Biochemist: The target is the PRC barrel domain of ribosome maturation factor RimM from Bifidobacterium longum: ADEWYPKDLIGLEARLVEGNGLGLPAGQVVGKVVDVVDSPAQSLLKIRLTEPVVTGQNSKGEDVVEKTALVPFVEALVPDIDLEEQYLTLDPPGGL

The starting antibody Fv, numbered sequentially along each chain, is: VH: QVQLVQSGSELKKPGASVKVSCKASGYTFTGYEMHWVRQAPGQGLEWMGWIIVGTGEPTYADDFKGRFVFSLDTSVSTAYLQISSLKAEDTAVYYCARSDPVGNTLNYWGQGTLVTVSS VL: DIVMTQSPLSLPVTPGEPASISCKSSQSLVLGNKGVNALAWYLQKPGQSPQLLIYWGVIRASGVPDRFSGSGSGTDFTLKISRVEAEDVGVYYCKQLFPPQAFGQGTKLEIK

A model of the two together, with the target as the first chain:
Amino acid sequence: ADEWYPKDLIGLEARLVEGNGLGLPAGQVVGKVVDVVDSPAQSLLKIRLTEPVVTGQNSKGEDVVEKTALVPFVEALVPDIDLEEQYLTLDPPGGL
Amino acid sequence: QVQLVQSGSELKKPGASVKVSCKASGYTFTGYEMHWVRQAPGQGLEWMGWIIVGTGEPTYADDFKGRFVFSLDTSVSTAYLQISSLKAEDTAVYYCARSDPVGNTLNYWGQGTLVTVSS
Amino acid sequence: DIVMTQSPLSLPVTPGEPASISCKSSQSLVLGNKGVNALAWYLQKPGQSPQLLIYWGVIRASGVPDRFSGSGSGTDFTLKISRVEAEDVGVYYCKQLFPPQAFGQGTKLEIK
Repeated sequence: ADEWYPKDLIGLEARLVEGNGLGLPAGQVVGKVVDVVDSPAQSLLKIRLTEPVVTGQNSKGEDVVEKTALVPFVEALVPDIDLEEQYLTLDPPGGL
Repeated sequence: QVQLVQSGSELKKPGASVKVSCKASGYTFTGYEMHWVRQAPGQGLEWMGWIIVGTGEPTYADDFKGRFVFSLDTSVSTAYLQISSLKAEDTAVYYCARSDPVGNTLNYWGQGTLVTVSS
Repeated sequence: DIVMTQSPLSLPVTPGEPASISCKSSQSLVLGNKGVNALAWYLQKPGQSPQLLIYWGVIRASGVPDRFSGSGSGTDFTLKISRVEAEDVGVYYCKQLFPPQAFGQGTKLEIK
């Protein structure tokens, strides 16, 4: 079945799928699932990033460094989940 | 912290060439793509294409096939944009930007390099 | 290639009032069957490089005030600012994420 419990997804390593849109190596680790967040449209995976990301500046002019990013939990973006090997794959849409 | 620092402004004559550099620091350079974006004076942003840092393989938007060449020097974590046979309409600010593989967004931008082409 | 069309191109707004920016794509940006869209919004403040505001159509980047929201699906997208502040001045761009990628023309938001 395609049903997943949040506890089964938390802790999974996030790896890029073969042929991903960014042209990066298949299986490259880009983060780890730390939470599953419900939203009205669909669940979101909260991924702790291997490389933190600056997303803007706060009101004091300091860089806001984000250690996580949200990915909608849909087959198009998360094509594979392997609970035995403890990873899932991400497929960013850039690689036509 | 991640930084993209571009080379300084350039003043060129038509027919010359220019090479804009974009030096990356604060991350593993070979793990990401580098995008180039053009902004002509008073105009909007134009996606020029990207280069896959791990392979060196460039992809160009149709309007930028020909005189525009993306390249890399991974030993100094630097991406380059070279424009040959410069025309007046190449006058613009040129940005480098790094994608985020998880969010698939351009999160880090260089400060821009103004290239002015005039007689 | 996917063409992105923004409207309006110029948007004068009184501080404290809402603002709404439209972005339309020539092809659907939906990923899969769940209404996820390959669309981002950027702001370029005067004299600055662009900065990310919204990704996947609806998700605010960290540090972006909650007065900014993205909505829409398919070919029709909207960025809303619930109460415009002086710091919101700049040019707003939508961007589709399928190669070849493409920006909209930009919407210049001005106070007054």

Structural biologist: Every structure and outcome here is a computational prediction, not an experimental measurement.

Biochemist: What do light-chain L31T, S62G and L97F do?

Structural biologist: They bring a large predicted loss. Originally, Leu31 in CDR-L1 packs against target Pro93, Ser62 hydrogen-bonds to target Thr55 and Glu66, and Leu97 grazes target Pro93. The mutant cannot be placed reliably, so its contacts are unknown.

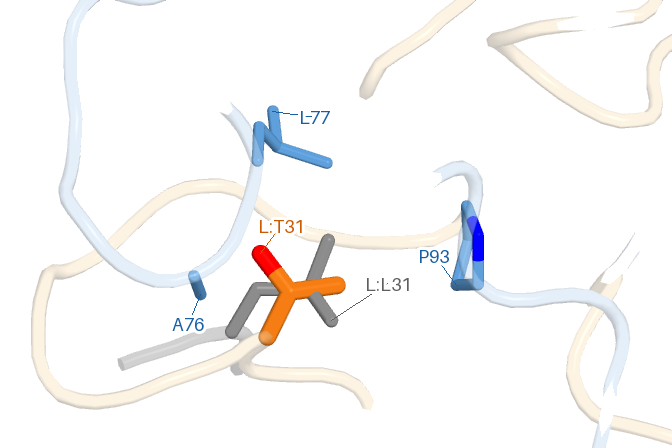
Light-chain L31T is overlaid on the earlier pose, with the old side chain gray, the new orange, and target Ala76, Leu77 and Pro93 blue. Each close-up shows one of several predicted models, with close polar atoms joined by dashes; the text goes by what most predictions agree on, which may be fewer bonds.

Biochemist: And heavy-chain G31D with light-chain I59L?

Structural biologist: The calculation strongly disfavors them, leaving the pose uncertain. Gly31 in CDR-H1 had a backbone hydrogen bond to target Gln28, while Ile59 in CDR-L2 touched target Leu44, Leu70 and Pro72. Either the added charge or the shifted branching could matter.

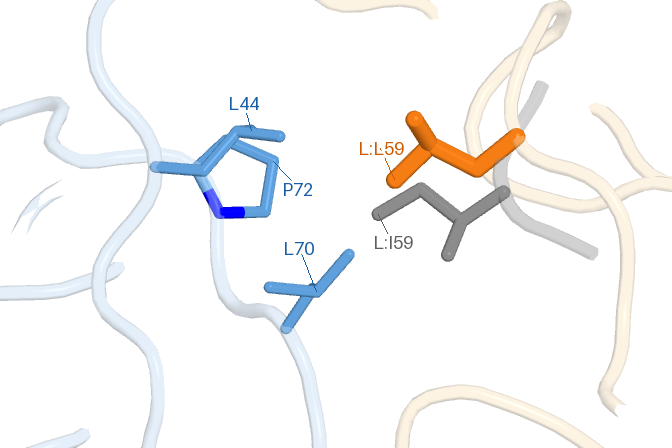
Light-chain I59L appears with target Leu44, Leu70 and Pro72.

Biochemist: What about heavy-chain Y32F and D100S with light-chain V36L?

Structural biologist: A large predicted loss, without a dependable structure. Beforehand, Tyr32 meets target Glu51, Asp100 skims target Leu49, and Val36 rests on target Pro72 and Val74. Leucine might crowd that last site, but its effect isn't separable.

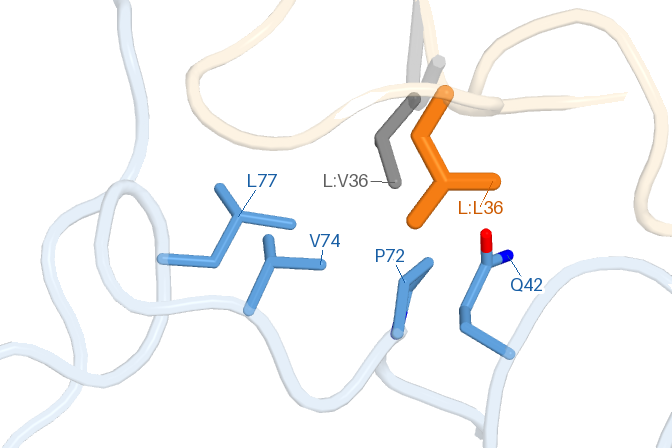
Light-chain V36L is overlaid on the earlier pose near target Pro72 and Val74.

Biochemist: Heavy-chain Y108V with light-chain G32F and W56Y?

Structural biologist: Strongly disfavored, with no trustworthy placement. Valine cannot reproduce Tyr108's side-chain hydrogen bonding to the target backbone at Pro52 through Val54. Tyrosine shrinks the ring Trp56 sets against target Pro72, Leu77 and Pro93, while phenylalanine adds bulk near target Ala76.

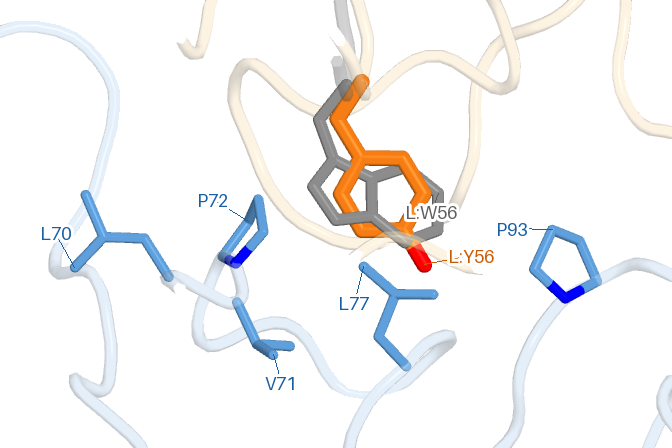
Light-chain W56Y is overlaid on the earlier pose beside target Pro72, Leu77 and Pro93.

Biochemist: How do heavy-chain V102S and light-chain G32T fare?

Structural biologist: The predicted loss is large and the pose unresolved. Val102 in CDR-H3 nestles among target Val30, Ile47, Leu49, Ala69 and Leu90, where a small polar serine probably fits poorly. Gly32 only brushes the target, though its replacement could contribute.

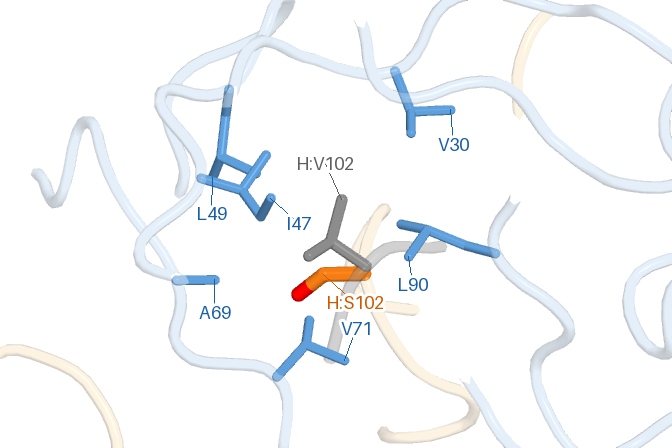
Heavy-chain V102S is overlaid on the earlier pose among target Val30, Ile47, Leu49 and Leu90.

Biochemist: Suppose heavy-chain G31M joins light-chain W56M and I59L.

Structural biologist: The calculation heavily disfavors that design and cannot settle its position. Flexible methionine may replace Trp56's flat ring poorly against the target prolines, but the sites facing target Gln28 and Leu44 change too.

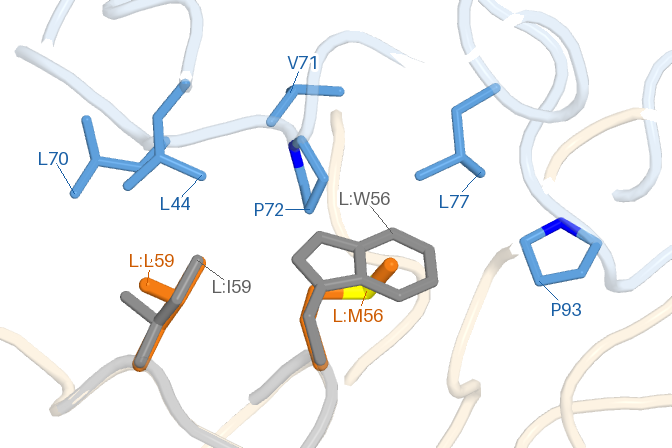
Light-chain W56M and I59L are overlaid on the earlier pose near target Leu44, Pro72 and Pro93.

Biochemist: What does light-chain P99L do alone?

Structural biologist: It gives a predicted loss. Pro99 in CDR-L3 lies against target Gly94 and Leu96, whereas the leucine version has no reliable pose. Proline's rigidity may help in this background.

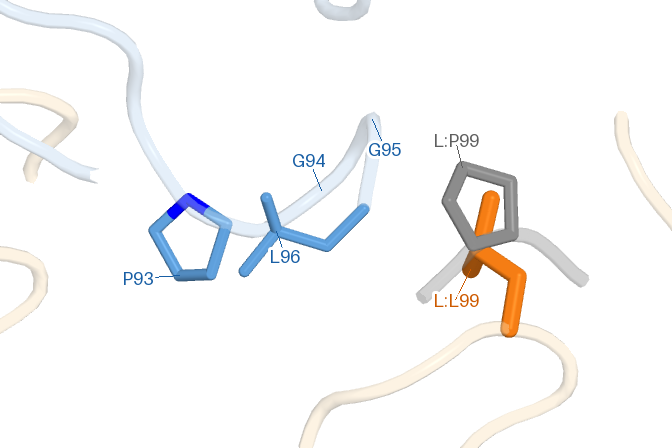
Light-chain P99L appears beside target Gly94, Gly95 and Leu96.

Biochemist: And heavy-chain G31F and W50K with light-chain V36L?

Structural biologist: Strongly disfavored, with the new contacts uncertain. Lysine puts a charge where Trp50 in CDR-H2 covers target Gly94, and larger side chains replace those facing target Gln28 and Val74. No single mutation can be blamed.

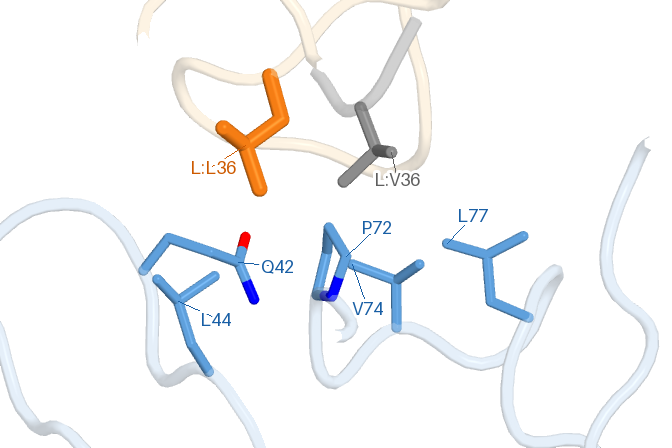
Light-chain V36L appears near target Pro72, Val74 and Leu77.

Biochemist: Heavy-chain G31N by itself?

Structural biologist: The prediction is essentially unchanged. Asn31 keeps the backbone hydrogen bond to target Gln28, which needs no particular side chain, and adds packing there without evident benefit.

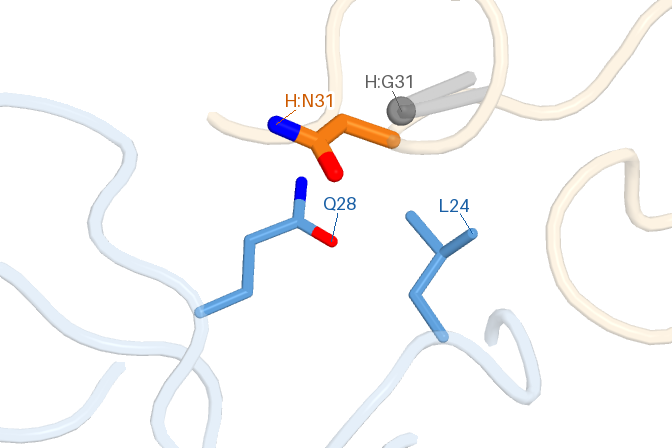
Heavy-chain G31N appears with target Leu24 and Gln28.

Biochemist: What if heavy-chain G31D accompanies light-chain W56Y?

Structural biologist: That is a predicted loss, with no clear pose. Since similarly sized asparagine is tolerated facing target Gln28, I suspect aspartate's charge or reduced ring coverage of target Pro72, Leu77 and Pro93.

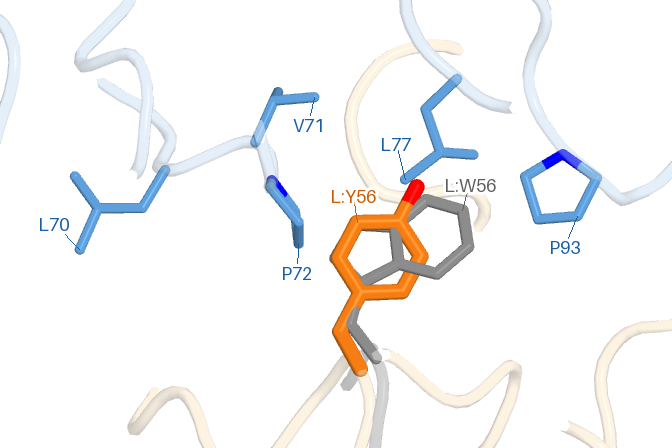
Light-chain W56Y appears against target Pro72, Leu77 and Pro93.

Biochemist: How about light-chain Y55W and W56F?

Structural biologist: The calculation strongly disfavors the pair and finds no convincing arrangement. Framework Tyr55 packs against target Leu70 and hydrogen-bonds to its backbone. Tryptophan lacks that hydroxyl, and phenylalanine offers less surface than Trp56, so these aromatics may not be interchangeable.

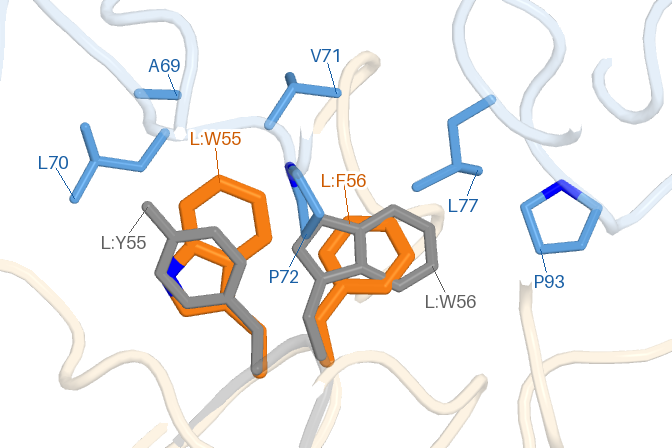
Light-chain Y55W and W56F are overlaid on the earlier pose near target Leu70, Pro72 and Pro93.

Biochemist: Heavy-chain E33L with I52V?

Structural biologist: A predicted gain, making this the running best. Glu33 touched target Leu22; Leu33 also reaches target Leu24, plausibly suiting that nonpolar loop better than a carboxylate. Val52 only grazes target Gly23, where isoleucine packed, and heavy-chain Thr28 gains a hydrogen bond to target Glu51. The credit belongs to the pair.

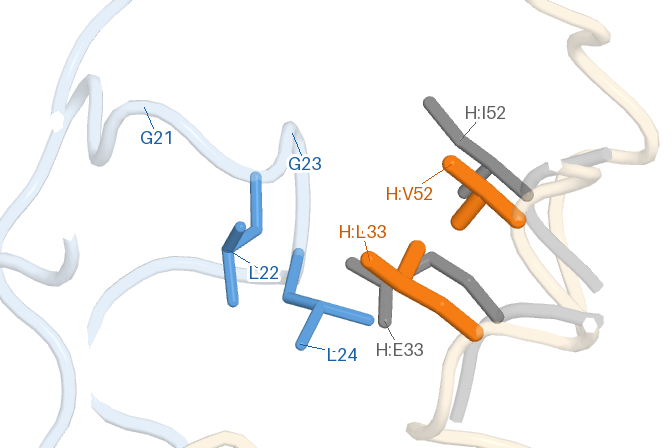
Heavy-chain E33L and I52V appear beside target Leu22, Gly23 and Leu24.

Biochemist: On that background, what about light-chain N33D, A38V and P99L?

Structural biologist: They are favored and carry forward. Val38 packs against target Pro93, which alanine hardly reached, and Leu99 covers target Gly94 as well as Gly95. Position 33 has no steady contact either way. Heavy-chain Asn104 gains a hydrogen bond to target Pro93's backbone, while heavy-chain Thr28 loses its bonds to target Glu51. P99L was disfavored alone, so it may depend on context or be outweighed here.

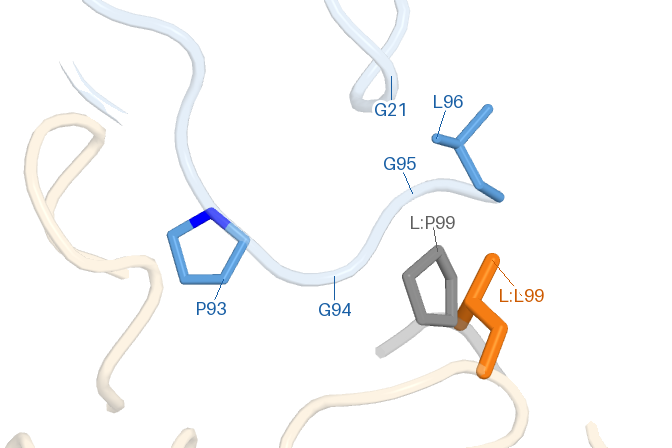
Light-chain P99L appears near target Pro93, Gly94 and Gly95.

Biochemist: And heavy-chain Y32D with Y108H?

Structural biologist: The calculation disfavors them. In the running best, Tyr108 packs against and hydrogen-bonds to target Lys67, which the shorter histidine scarcely reaches. Position 32 skims target Leu24 either way, but heavy-chain Leu33 loses its packing there. Both changes could contribute.

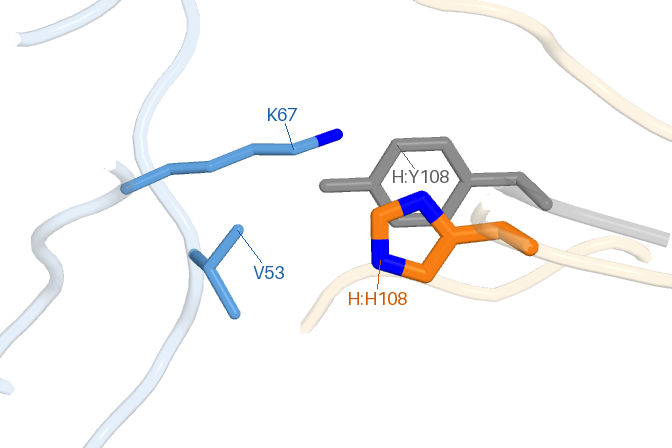
Heavy-chain Y108H appears with target Val53 and Lys67.

Biochemist: What does heavy-chain G31H do?

Structural biologist: It is neutral in the calculation, so glycine stays. Like asparagine, histidine preserves the backbone hydrogen bond and adds packing against target Gln28.

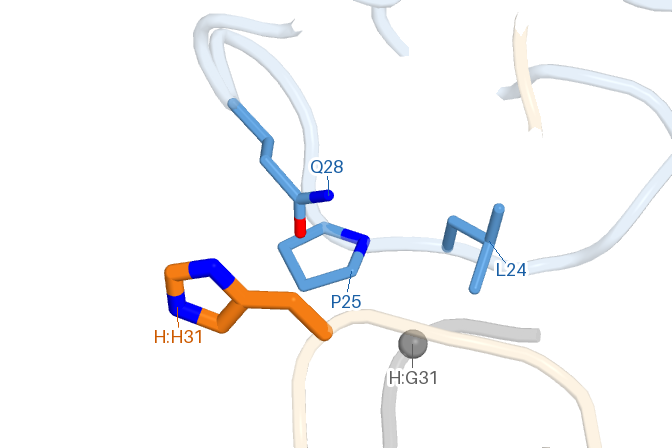
Heavy-chain G31H appears near target Leu24, Pro25 and Gln28.

Biochemist: And reverting light-chain position 38 with V38A?

Structural biologist: A predicted loss, which isolates valine's benefit. Alanine still touches target Pro93, but heavy-chain Asn104 stops packing there and heavy-chain Val102 trades target Val71 for Ile47. Valine's extra bulk may support the neighboring CDR-H3.

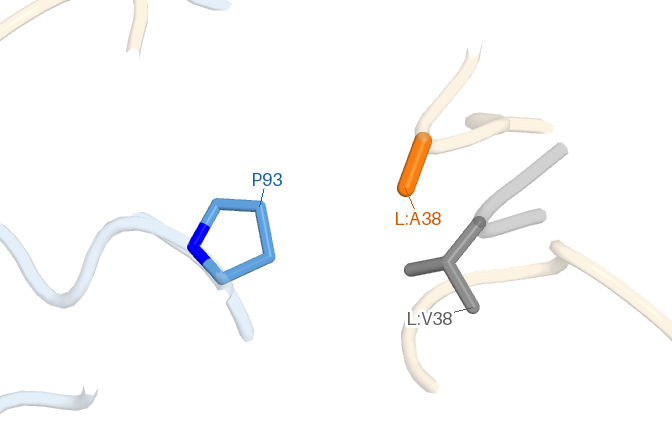
Light-chain V38A appears beside target Pro93.

Biochemist: What about heavy-chain G103T?

Structural biologist: It is favored and becomes the running best. Glycine grazed target Pro93; threonine also brushes target Ala69 and Leu70. Heavy-chain Asp100 and Val102 pick up target Leu49 and Ile47 respectively, while other contacts disappear. The contacts don't clearly explain the gain, though threonine might stiffen CDR-H3.

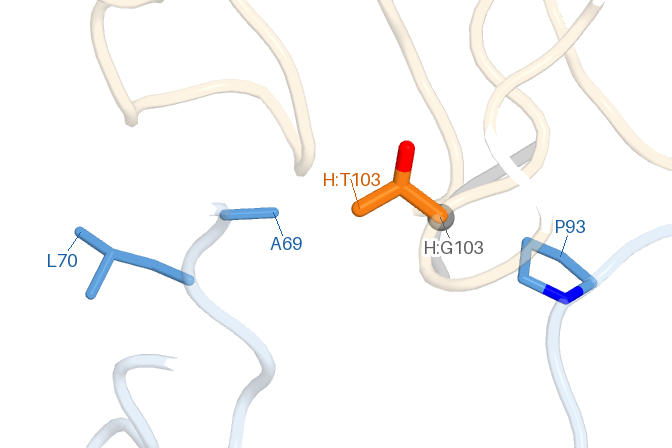
Heavy-chain G103T appears with target Ala69, Leu70 and Pro93.

Biochemist: Which design is best overall?

Structural biologist: The one carrying heavy-chain E33L, I52V and G103T with light-chain N33D, A38V and P99L, a large predicted gain over the start, with a confidently modelled interface: VH: QVQLVQSGSELKKPGASVKVSCKASGYTFTGYLMHWVRQAPGQGLEWMGWIVVGTGEPTYADDFKGRFVFSLDTSVSTAYLQISSLKAEDTAVYYCARSDPVTNTLNYWGQGTLVTVSS VL: DIVMTQSPLSLPVTPGEPASISCKSSQSLVLGDKGVNVLAWYLQKPGQSPQLLIYWGVIRASGVPDRFSGSGSGTDFTLKISRVEAEDVGVYYCKQLFLPQAFGQGTKLEIK

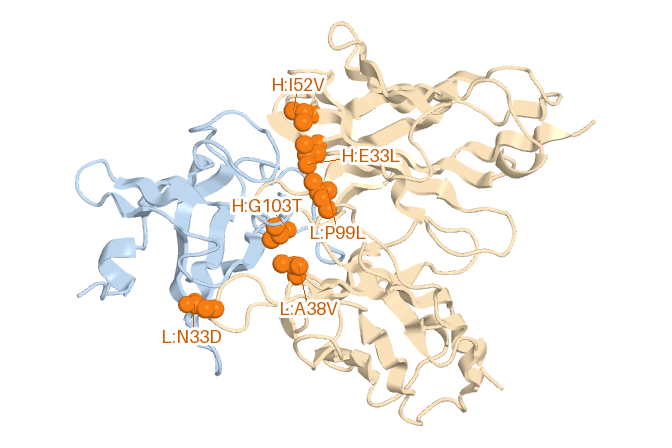
The final complex shows the target pale blue, the binder pale orange and the mutated side chains as orange spheres.

Biochemist: So what does this target want from a binder?

Structural biologist: The predictions favor mostly nonpolar packing. On the heavy chain, Val102 fills the patch of target Val30, Ile47, Leu49 and Leu90, Leu33 meets target Leu22 and Leu24, Trp50 covers target Gly94, and threonine beats glycine at 103. On the light chain, they favor valine over alanine at 38, against target Pro93, and retaining Val36, Trp56 and Ile59 around target Leu70, Pro72 and Val74.

Polar anchors complete the modelled interface: light-chain Tyr55 and Trp56 bond to target Leu70's backbone, heavy-chain Asn104 bonds to target Pro93's, and heavy-chain Arg98 forms a salt bridge with target Glu51. Heavy-chain position 31 tolerates asparagine or histidine.

The predictions caution against replacing light-chain Tyr55, Trp56 or Ile59, enlarging light-chain Val36, making heavy-chain Val102 polar, or shrinking heavy-chain Tyr108, although each of those warnings rests on combined mutations.